# Variants of an antibody Fv against a bacterial ABM domain-containing protein

The target was an ABM domain-containing protein from bacteria.

Target sequence: MQHVLIIHEVEDYQIWKKVFDRATDIRKKAGEISYQVLKYENEPNKIVHFSVWTSITDAKAFFESPELVKIRKEAGVKAPEFIYLEELESGVL

Starting Fv, with heavy and light chains each numbered sequentially: VH: QVQLVQSGAEVKKPGASVKVSCKAFGYNFTNYDMHWVRQAPGQGLEWVGWIYIRNGVTRYAQKFQGRVTMTRDTSISTAYMELSRLRSDDTAVYYCARADFFTLVADIWGQGTMVTVSS VL: DIQMTQSPSSVSASVGDRVTIACRASESTLGFLNWYQQRPGKAPQLLIYADTTLQSGVPSRFSGSGSGTDFTLTINSLQPEDFATYYCQQDFSSPLTFGGGTKLEIK

Folding the sequences together gives this model.
């Protein structure tokens, strides 16, 4: 399973979340299978989008597209960091 | 001249299936969504679902989940919608519509295909 | 699901009139509201997208206004070809949903 970890500060979580929810269909089309939205415990506007993708190549093309750059600016995203990962293991204890 | 040309009208019995085709002309078929929208006689428009042509990923409206299948054949620039276990209330004109990947805005529509379900 | 409510369901007007058609979404569509025109026996045609942006080739007598949940389509100086049914539609989230339509009839 291939994963994308996005760490970014957002100006306003409620605004960001509305834009994030709007993007559900375009993320599905691009190859996003599932996601978690997380925050830093002690930095309330530091938001994490951790997702499972069909292809890291497709995820890179999607997140680096000019349209997504514009969407992130509209969502109030600051200093985004994109980390592309391959799953080595997952489990339930 | 960008256009979508759909297959001809169909008459089906309850319980049968129908497969409507939508052939694209004049644009890069794989760069767009294809949406399917239906309209029962005298009624409004109802979204059935979309398929992203490049990779075949779909999303269907919940009421059609399990009965609708959307596919495409990129070699002939043609999209398909198949609806199974037909009922009389599936009688409608079925439209295909090309839509933008990011905005989902449907700017080009096919002429429509009348599907009549009667016993 | 986002429900779209149009009003009125029908309106009678004369050539040259100014007509407004209202559309309300059950939750904010965040700039993803479209308007379609459907002439009798024809496929829908896109008029306006992204709340207020006029589609290429659409006459300037059509305009969209509003934001969030409340939207208006305005037709200034009605022409004979404008007698049709008009639909609003949100493409913010699945399922994509249409308003019930507003039929514009000649008085």
């Amino acid at each position: 399973m291939q994963h994308v970890l996005i760490i970014h500060e957002v100006e306003d979580y409620q605004i960001w979340k509305k834009v994030f929810d709007r993007a559900t269909d375009i993320r599905k089309k691009a190859g996003e299978i599932s996601y978690q939205v997380l925050k830093y415990e002690n930095e309330p506007n530091k938001i994490v989008h951790f997702s499972v993708w069909t292809s890291i190549t497709d995820a890179k093309a999607f997140f680096e597209s000019p349209e997504l750059v514009k969407i992130r600016k509209e969502a109030g995203v600051k200093a985004p960091e994109f980390i592309y990962l391959e799953e080595l293991e997952s489990g339930v204890l | 001249q960008v256009q979508l040309v759909q297959s001809g009208a169909e008459v089906k019995k309850p319980g049968a299936s129908v497969k409507v085709s939508c052939k694209a002309f004049g644009y890069n078929f794989t760069n767009y969504d294809m949406h399917w929208v239906r309209q029962a006689p005298g009624q409004g428009l109802e979204w059935v679902g979309w398929i992203y042509i490049r990779n075949g990923v779909t999303r269907y409206a919940q009421k059609f989940q399990g009965r609708v299948t959307m596919t495409r054949d990129t070699s002939i620039s043609t999209a398909y919608m198949e609806l199974s276990r037909l009922r009389s209330d599936d009688t409608a004109v079925y439209y295909c519509a090309r839509a933008d990947f990011f905005t989902l805005v449907a700017d080009i529509w096919g002429q429509g295909t009348m599907v009549t379900v009667s016993s | 699901d986002i429900q779209m409510t149009q009003s009125p369901s029908s309106v009678s007007a004369s050539v040259g009139d100014r007509v407004t058609i209202a559309c309300r979404a059950s939750e904010s569509t965040l700039g993803f509201l479209n308007w379609y025109q459907q002439r009798p026996g024809k496929a829908p045609q896109l008029l306006i997208y992204a709340d207020t942006t006029l589609q290429s080739g659409v006459p300037s007598r059509f305009s969209g206004s509003g934001s969030g949940t409340d939207f208006t389509l305005t037709i200034n100086s009605l022409q004979p070809e404008d007698f049709a049914t008009y639909y609003c539609q949100q493409d913010f989230s699945s399922p994509l949903t249409f308003g019930g339509g507003t039929k514009l009839e000649i008085k």

All structures and binding outcomes described here were predicted by computation, and none was measured.

(1) Changing light Ser94 to Ile, in CDR-L3, was predicted to be harmful relative to the starting design. The serine had formed a hydrogen bond with target Asp25, whereas isoleucine, which has no hydroxyl, only grazed it. Heavy Trp50 also lost its hydrogen bond to the same aspartate, and packing elsewhere showed both gains and losses. Depriving the carboxylate of polar partners probably accounted for the cost. The starting sequence remained the working design.

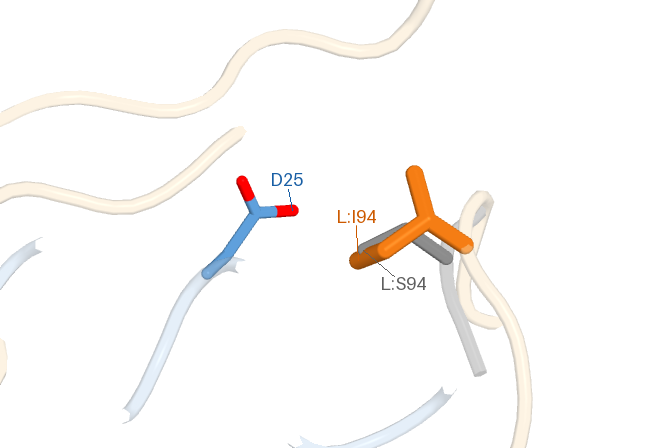
Light Ser94 to Ile beside target Asp25, with the old binder laid onto the new pose and, as in all close-ups, the old side chain gray, the new one orange and target residues blue. These views use one predicted model apiece and draw its polar contacts as dashes; the text counts only contacts that most of the models share.

(2) The variant with heavy Phe101 changed to Val, in CDR-H3, came out far behind in the prediction and was dropped. Phenylalanine had rested against target Lys29, Ala30 and Phe62 while its backbone formed a hydrogen bond with Lys29. The valine variant could not be placed reliably on the target, so its contacts were unknown. A short, branched side chain was presumably a poor substitute for the broad aromatic ring.

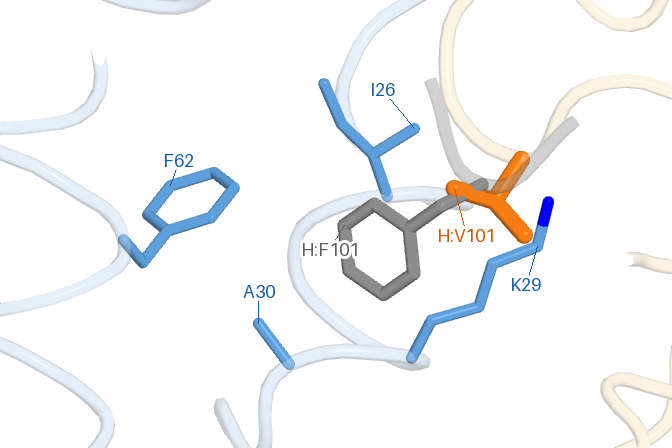
Heavy Phe101 to Val, with target Ile26, Lys29, Ala30 and Phe62.

(3) With heavy Asn55 changed to Trp, in CDR-H2, the Fv was much less likely to bind, by the model. Asparagine had made a hydrogen bond to the backbone of target Lys29. No dependable arrangement of the complex emerged with tryptophan, so loss of that bond and crowding by the large ring remained only possible causes. Asparagine was retained.

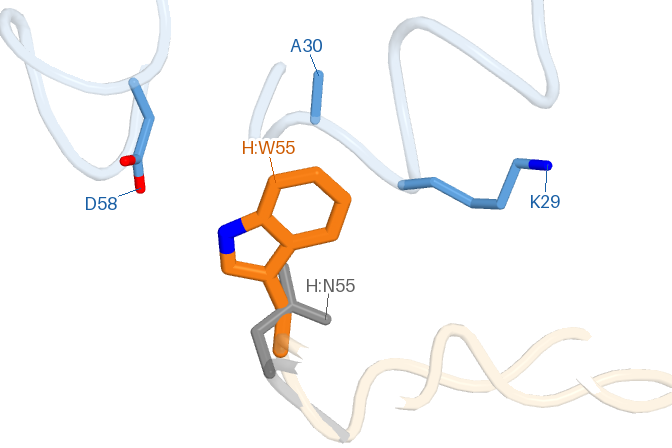
Heavy Asn55 to Trp, with the variant laid onto the earlier design's pose near target Lys29, Ala30 and Asp58.

(4) Heavy Ile53 to Pro, also in CDR-H2, was predicted to be helpful, and this variant became the working design. Neither residue made lasting contact with the target. Elsewhere, the backbone of heavy Phe102 gained a hydrogen bond to target Arg22 and light Phe92 settled against target Lys18, while heavy Leu104 lost its packing with target Asp25. Proline restricts the backbone and may have favored a useful loop shape, although the contacts did not establish this.

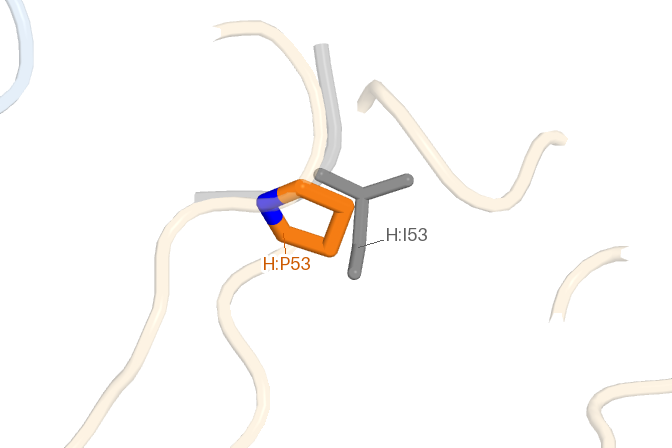
Heavy Ile53 to Pro, with no target residue near enough to be drawn.

(5) Changing heavy Asn55 to Ala put the variant behind the new working design in the prediction, and it was set aside. The hydrogen bond to the backbone of target Lys29 disappeared, and alanine scarcely reached that residue. Heavy Phe102 gained contact with target Leu68, but this apparently did not make up for the missing amide.

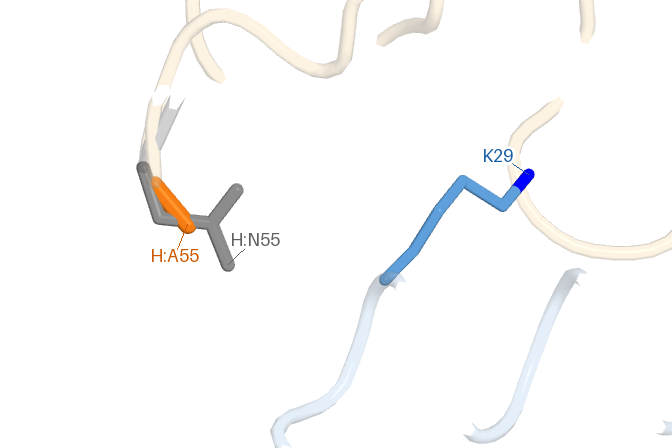
Heavy Asn55 to Ala beside target Lys29.

(6) Heavy Asn55 to Ser was predicted to be harmful and was not kept. Although serine can form hydrogen bonds, it only brushed target Lys29 and did not reproduce the bond to its backbone. Together with the alanine and tryptophan variants, this suggested that the position needed a polar group with the reach and geometry of asparagine.

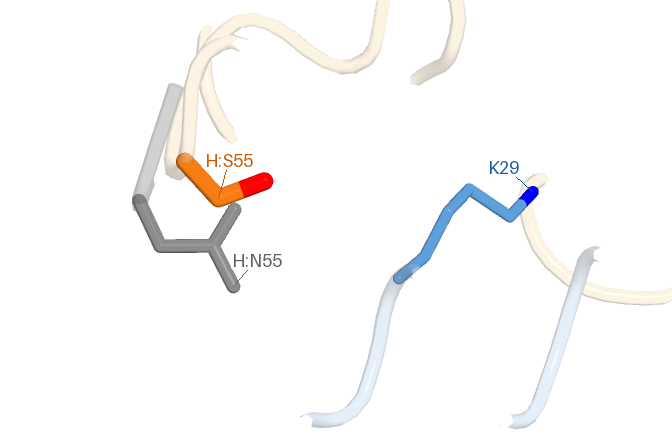
Heavy Asn55 to Ser beside target Lys29.

(7) Heavy Thr103 to Glu, in CDR-H3, made the Fv less likely to bind, by the model. Both residues formed a hydrogen bond to target Arg22 through their backbone, and heavy Leu104 gained packing against that arginine. Glutamate formed no salt bridge despite the nearby positive charge. The contacts did not explain the decline, though an unpaired charge at an interface can be costly. Threonine stayed.

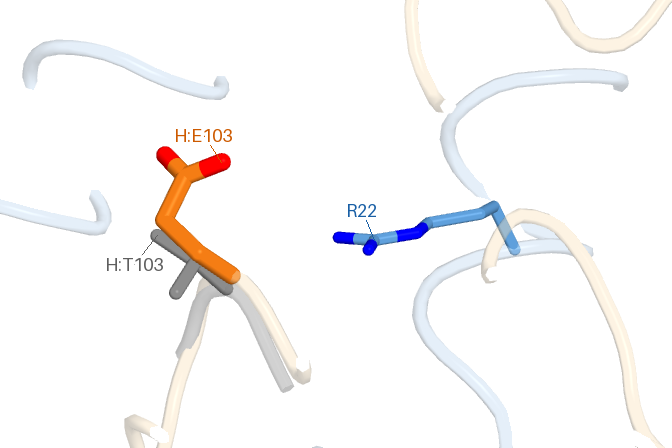
Heavy Thr103 to Glu beside target Arg22.

(8) The variant with heavy Phe102 changed to Tyr, in CDR-H3, came out behind in the prediction and was discarded. Phenylalanine had lain against target Ile26, Phe62 and Glu67. Tyrosine kept the backbone hydrogen bond to target Arg22 and the contact with Glu67, but lost the hydrophobic partners Ile26 and Phe62. Its hydroxyl was probably ill suited to this nonpolar patch and may have displaced the ring.

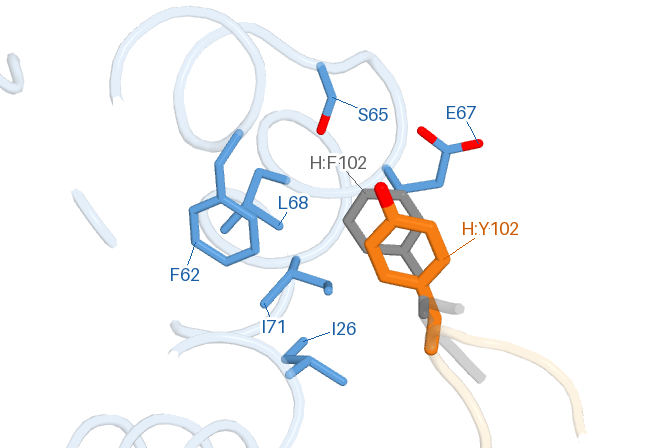
Heavy Phe102 to Tyr, with target Ile26, Phe62, Ser65, Glu67, Leu68 and Ile71.

(9) Heavy Arg54 to Gly, in CDR-H2, was predicted to be harmless but offered no advantage. Neither residue engaged the target consistently, which probably explained why removing a long, charged side chain mattered so little. The working design kept arginine.

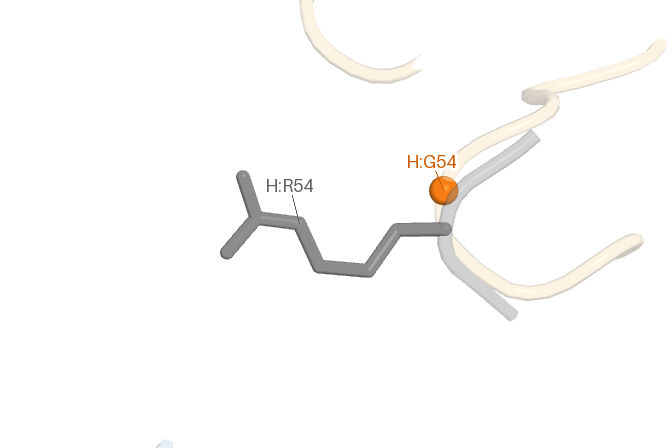
Heavy Arg54 to Gly, with no target residue near enough to be drawn.

(10) With heavy Phe102 changed to Trp, the variant came out ahead in the prediction. Tryptophan preserved the packing against target Ile26, Phe62 and Glu67 and extended it to Ser65, Leu68 and Ile71. The backbone hydrogen bond to target Arg22 was not seen in this comparison. The larger, mostly nonpolar indole appeared to cover the hydrophobic patch more fully, whereas tyrosine had covered less of it. The change joined heavy Pro53 in the working design.

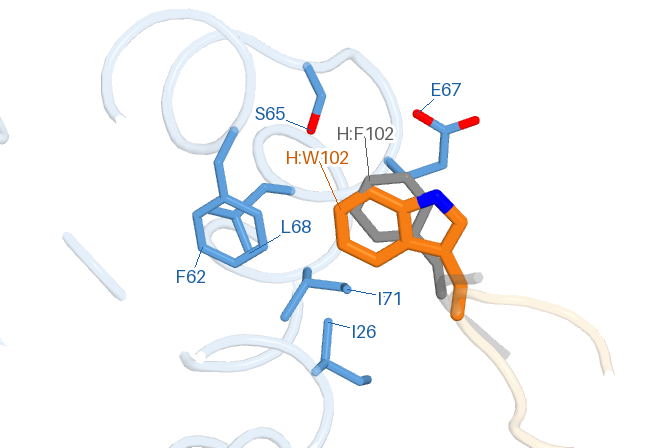
Heavy Phe102 to Trp, with target Ile26, Phe62, Ser65, Glu67, Leu68 and Ile71.

(11) Light Leu96 to Tyr, in CDR-L3, made the Fv more likely to bind, by the model, and was carried forward. Leucine had made no persistent contact with the target, but tyrosine reached target Asp25 and formed a hydrogen bond. Light Ser94 lost its own bond to that aspartate. The exchange suggested that the longer side chain presented a better placed hydroxyl to the carboxylate.

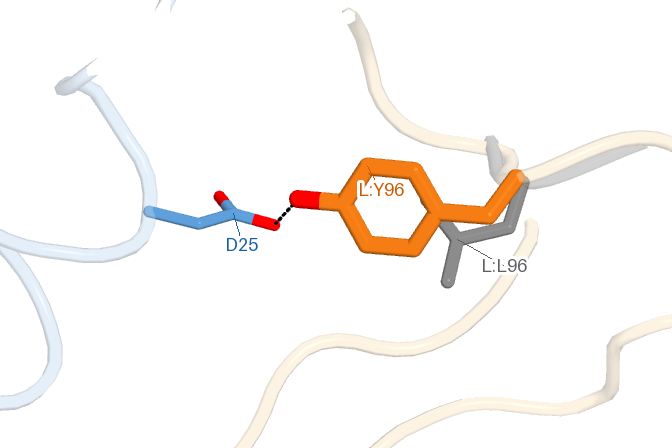
Light Leu96 to Tyr beside target Asp25.

(12) Heavy Phe101 to Leu was predicted to be very harmful and was rejected. In the working design, phenylalanine sat against target Ile26, Lys29 and Ala30 and made a backbone hydrogen bond to Lys29. Leucine lost that bond and made only glancing contact with Ile26 and Lys29. Hydrophobicity alone therefore seemed insufficient here, and the flat shape of the ring probably mattered.

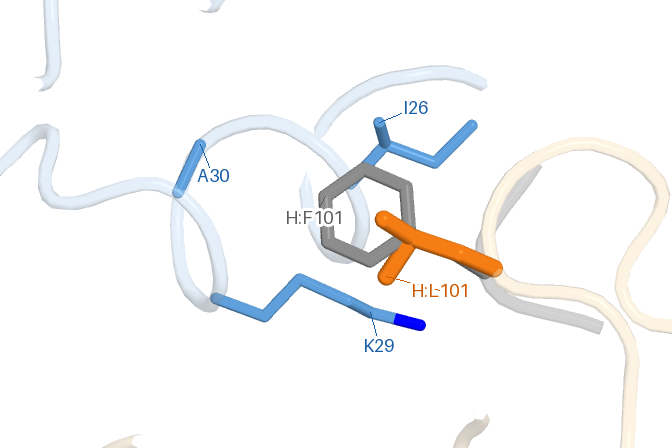
Heavy Phe101 to Leu, with target Ile26, Lys29 and Ala30.

(13) The variant with light Phe92 changed to Tyr, in CDR-L3, came out about level with the working design in the prediction. Tyrosine maintained the packing against target Arg22 and added a hydrogen bond to the backbone of target Lys18, while light Ser94 regained its bond to target Asp25. The added bonds brought no clear benefit, perhaps because they merely replaced bonds to water. The change was not adopted.

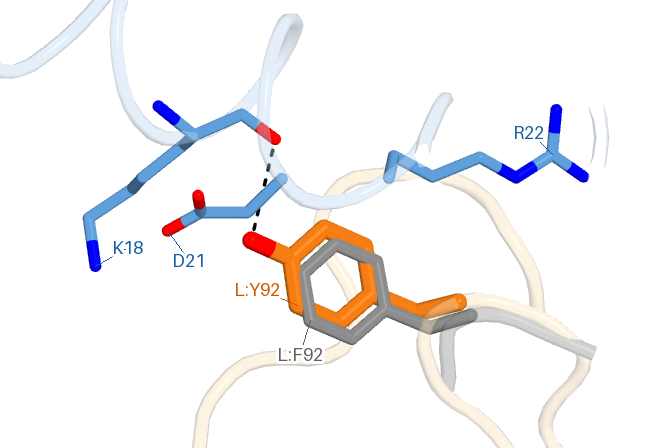
Light Phe92 to Tyr, with target Lys18, Asp21 and Arg22.

(14) Changing heavy Phe101 to Ala left the Fv less likely to bind, by the model, so phenylalanine stayed. Alanine kept the backbone hydrogen bond to target Lys29 but gave up the packing against Ile26, Lys29 and Ala30. Target Lys28 gained a hydrogen bond with the backbone of heavy Thr58 and was no longer close to the positive charge of heavy Arg59. Loss of the ring again seemed the main cost. The penalty was smaller than with valine or leucine, possibly because alanine let the backbone stay in place.

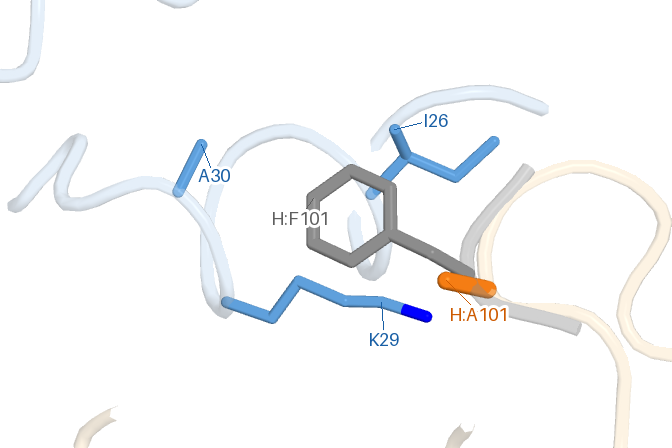
Heavy Phe101 to Ala, with target Ile26, Lys29 and Ala30.

(15) Light Phe32 to Tyr, in CDR-L1, was predicted to be neutral. Either ring lay against target Arg22, and the added hydroxyl found no new partner on the target, consistent with the ring supplying the useful contact. The working design was left as it was.

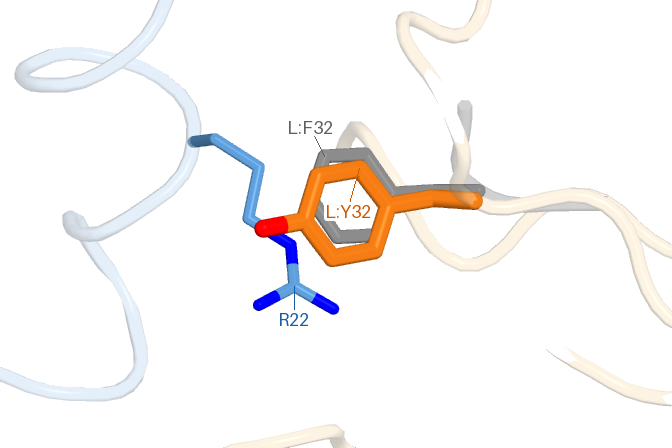
Light Phe32 to Tyr beside target Arg22.

The best design overall was variant 11, which combined heavy Ile53 to Pro, heavy Phe102 to Trp and light Leu96 to Tyr. It came out far ahead of the starting design in the prediction, and its interface was modelled with confidence.

Final sequence: VH: QVQLVQSGAEVKKPGASVKVSCKAFGYNFTNYDMHWVRQAPGQGLEWVGWIYPRNGVTRYAQKFQGRVTMTRDTSISTAYMELSRLRSDDTAVYYCARADFWTLVADIWGQGTMVTVSS VL: DIQMTQSPSSVSASVGDRVTIACRASESTLGFLNWYQQRPGKAPQLLIYADTTLQSGVPSRFSGSGSGTDFTLTINSLQPEDFATYYCQQDFSSPYTFGGGTKLEIK

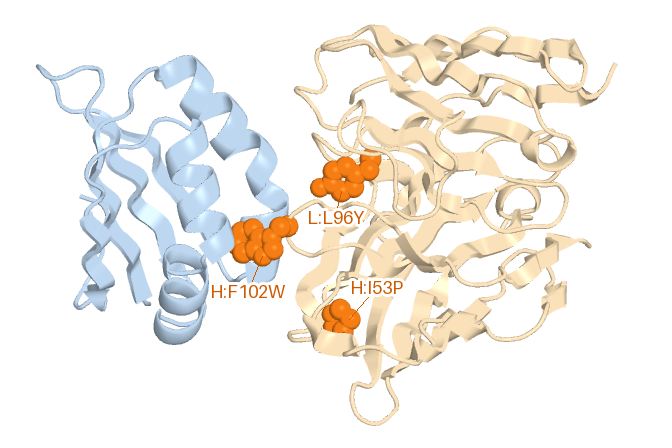
The whole final complex, with the target pale blue, the binder pale orange and the side chains that differ from the start as orange spheres.

The predictions favored aromatic side chains in CDR-H3 against the largely helical site. Heavy position 101 did best with phenylalanine, beside target Ile26, Lys29 and Ala30. Heavy position 102 did best with tryptophan, across the patch containing target Ile26, Phe62, Leu68 and Ile71. In the final model, the backbones of heavy Trp102 and Thr103 both bonded to target Arg22, which also paired with light Asp91 and lay against light Phe32 and Phe92.

Around this core, the predictions favored well placed polar groups: asparagine at heavy 55 for the backbone of target Lys29, and tyrosine at light 96 for target Asp25. Heavy Asp33 formed a salt bridge with that lysine, and heavy Trp50 and Arg59 engaged that aspartate, although these positions were not varied. Proline was preferred at heavy 53 despite making no steady contact. Glycine at heavy 54 and tyrosine at light 32 or 92 were tolerated without gain. The changes to avoid, by the model, were aliphatic residues at heavy 101, tyrosine at heavy 102, glutamate at heavy 103, replacement of heavy Asn55, and isoleucine in place of the hydroxyl-bearing light Ser94.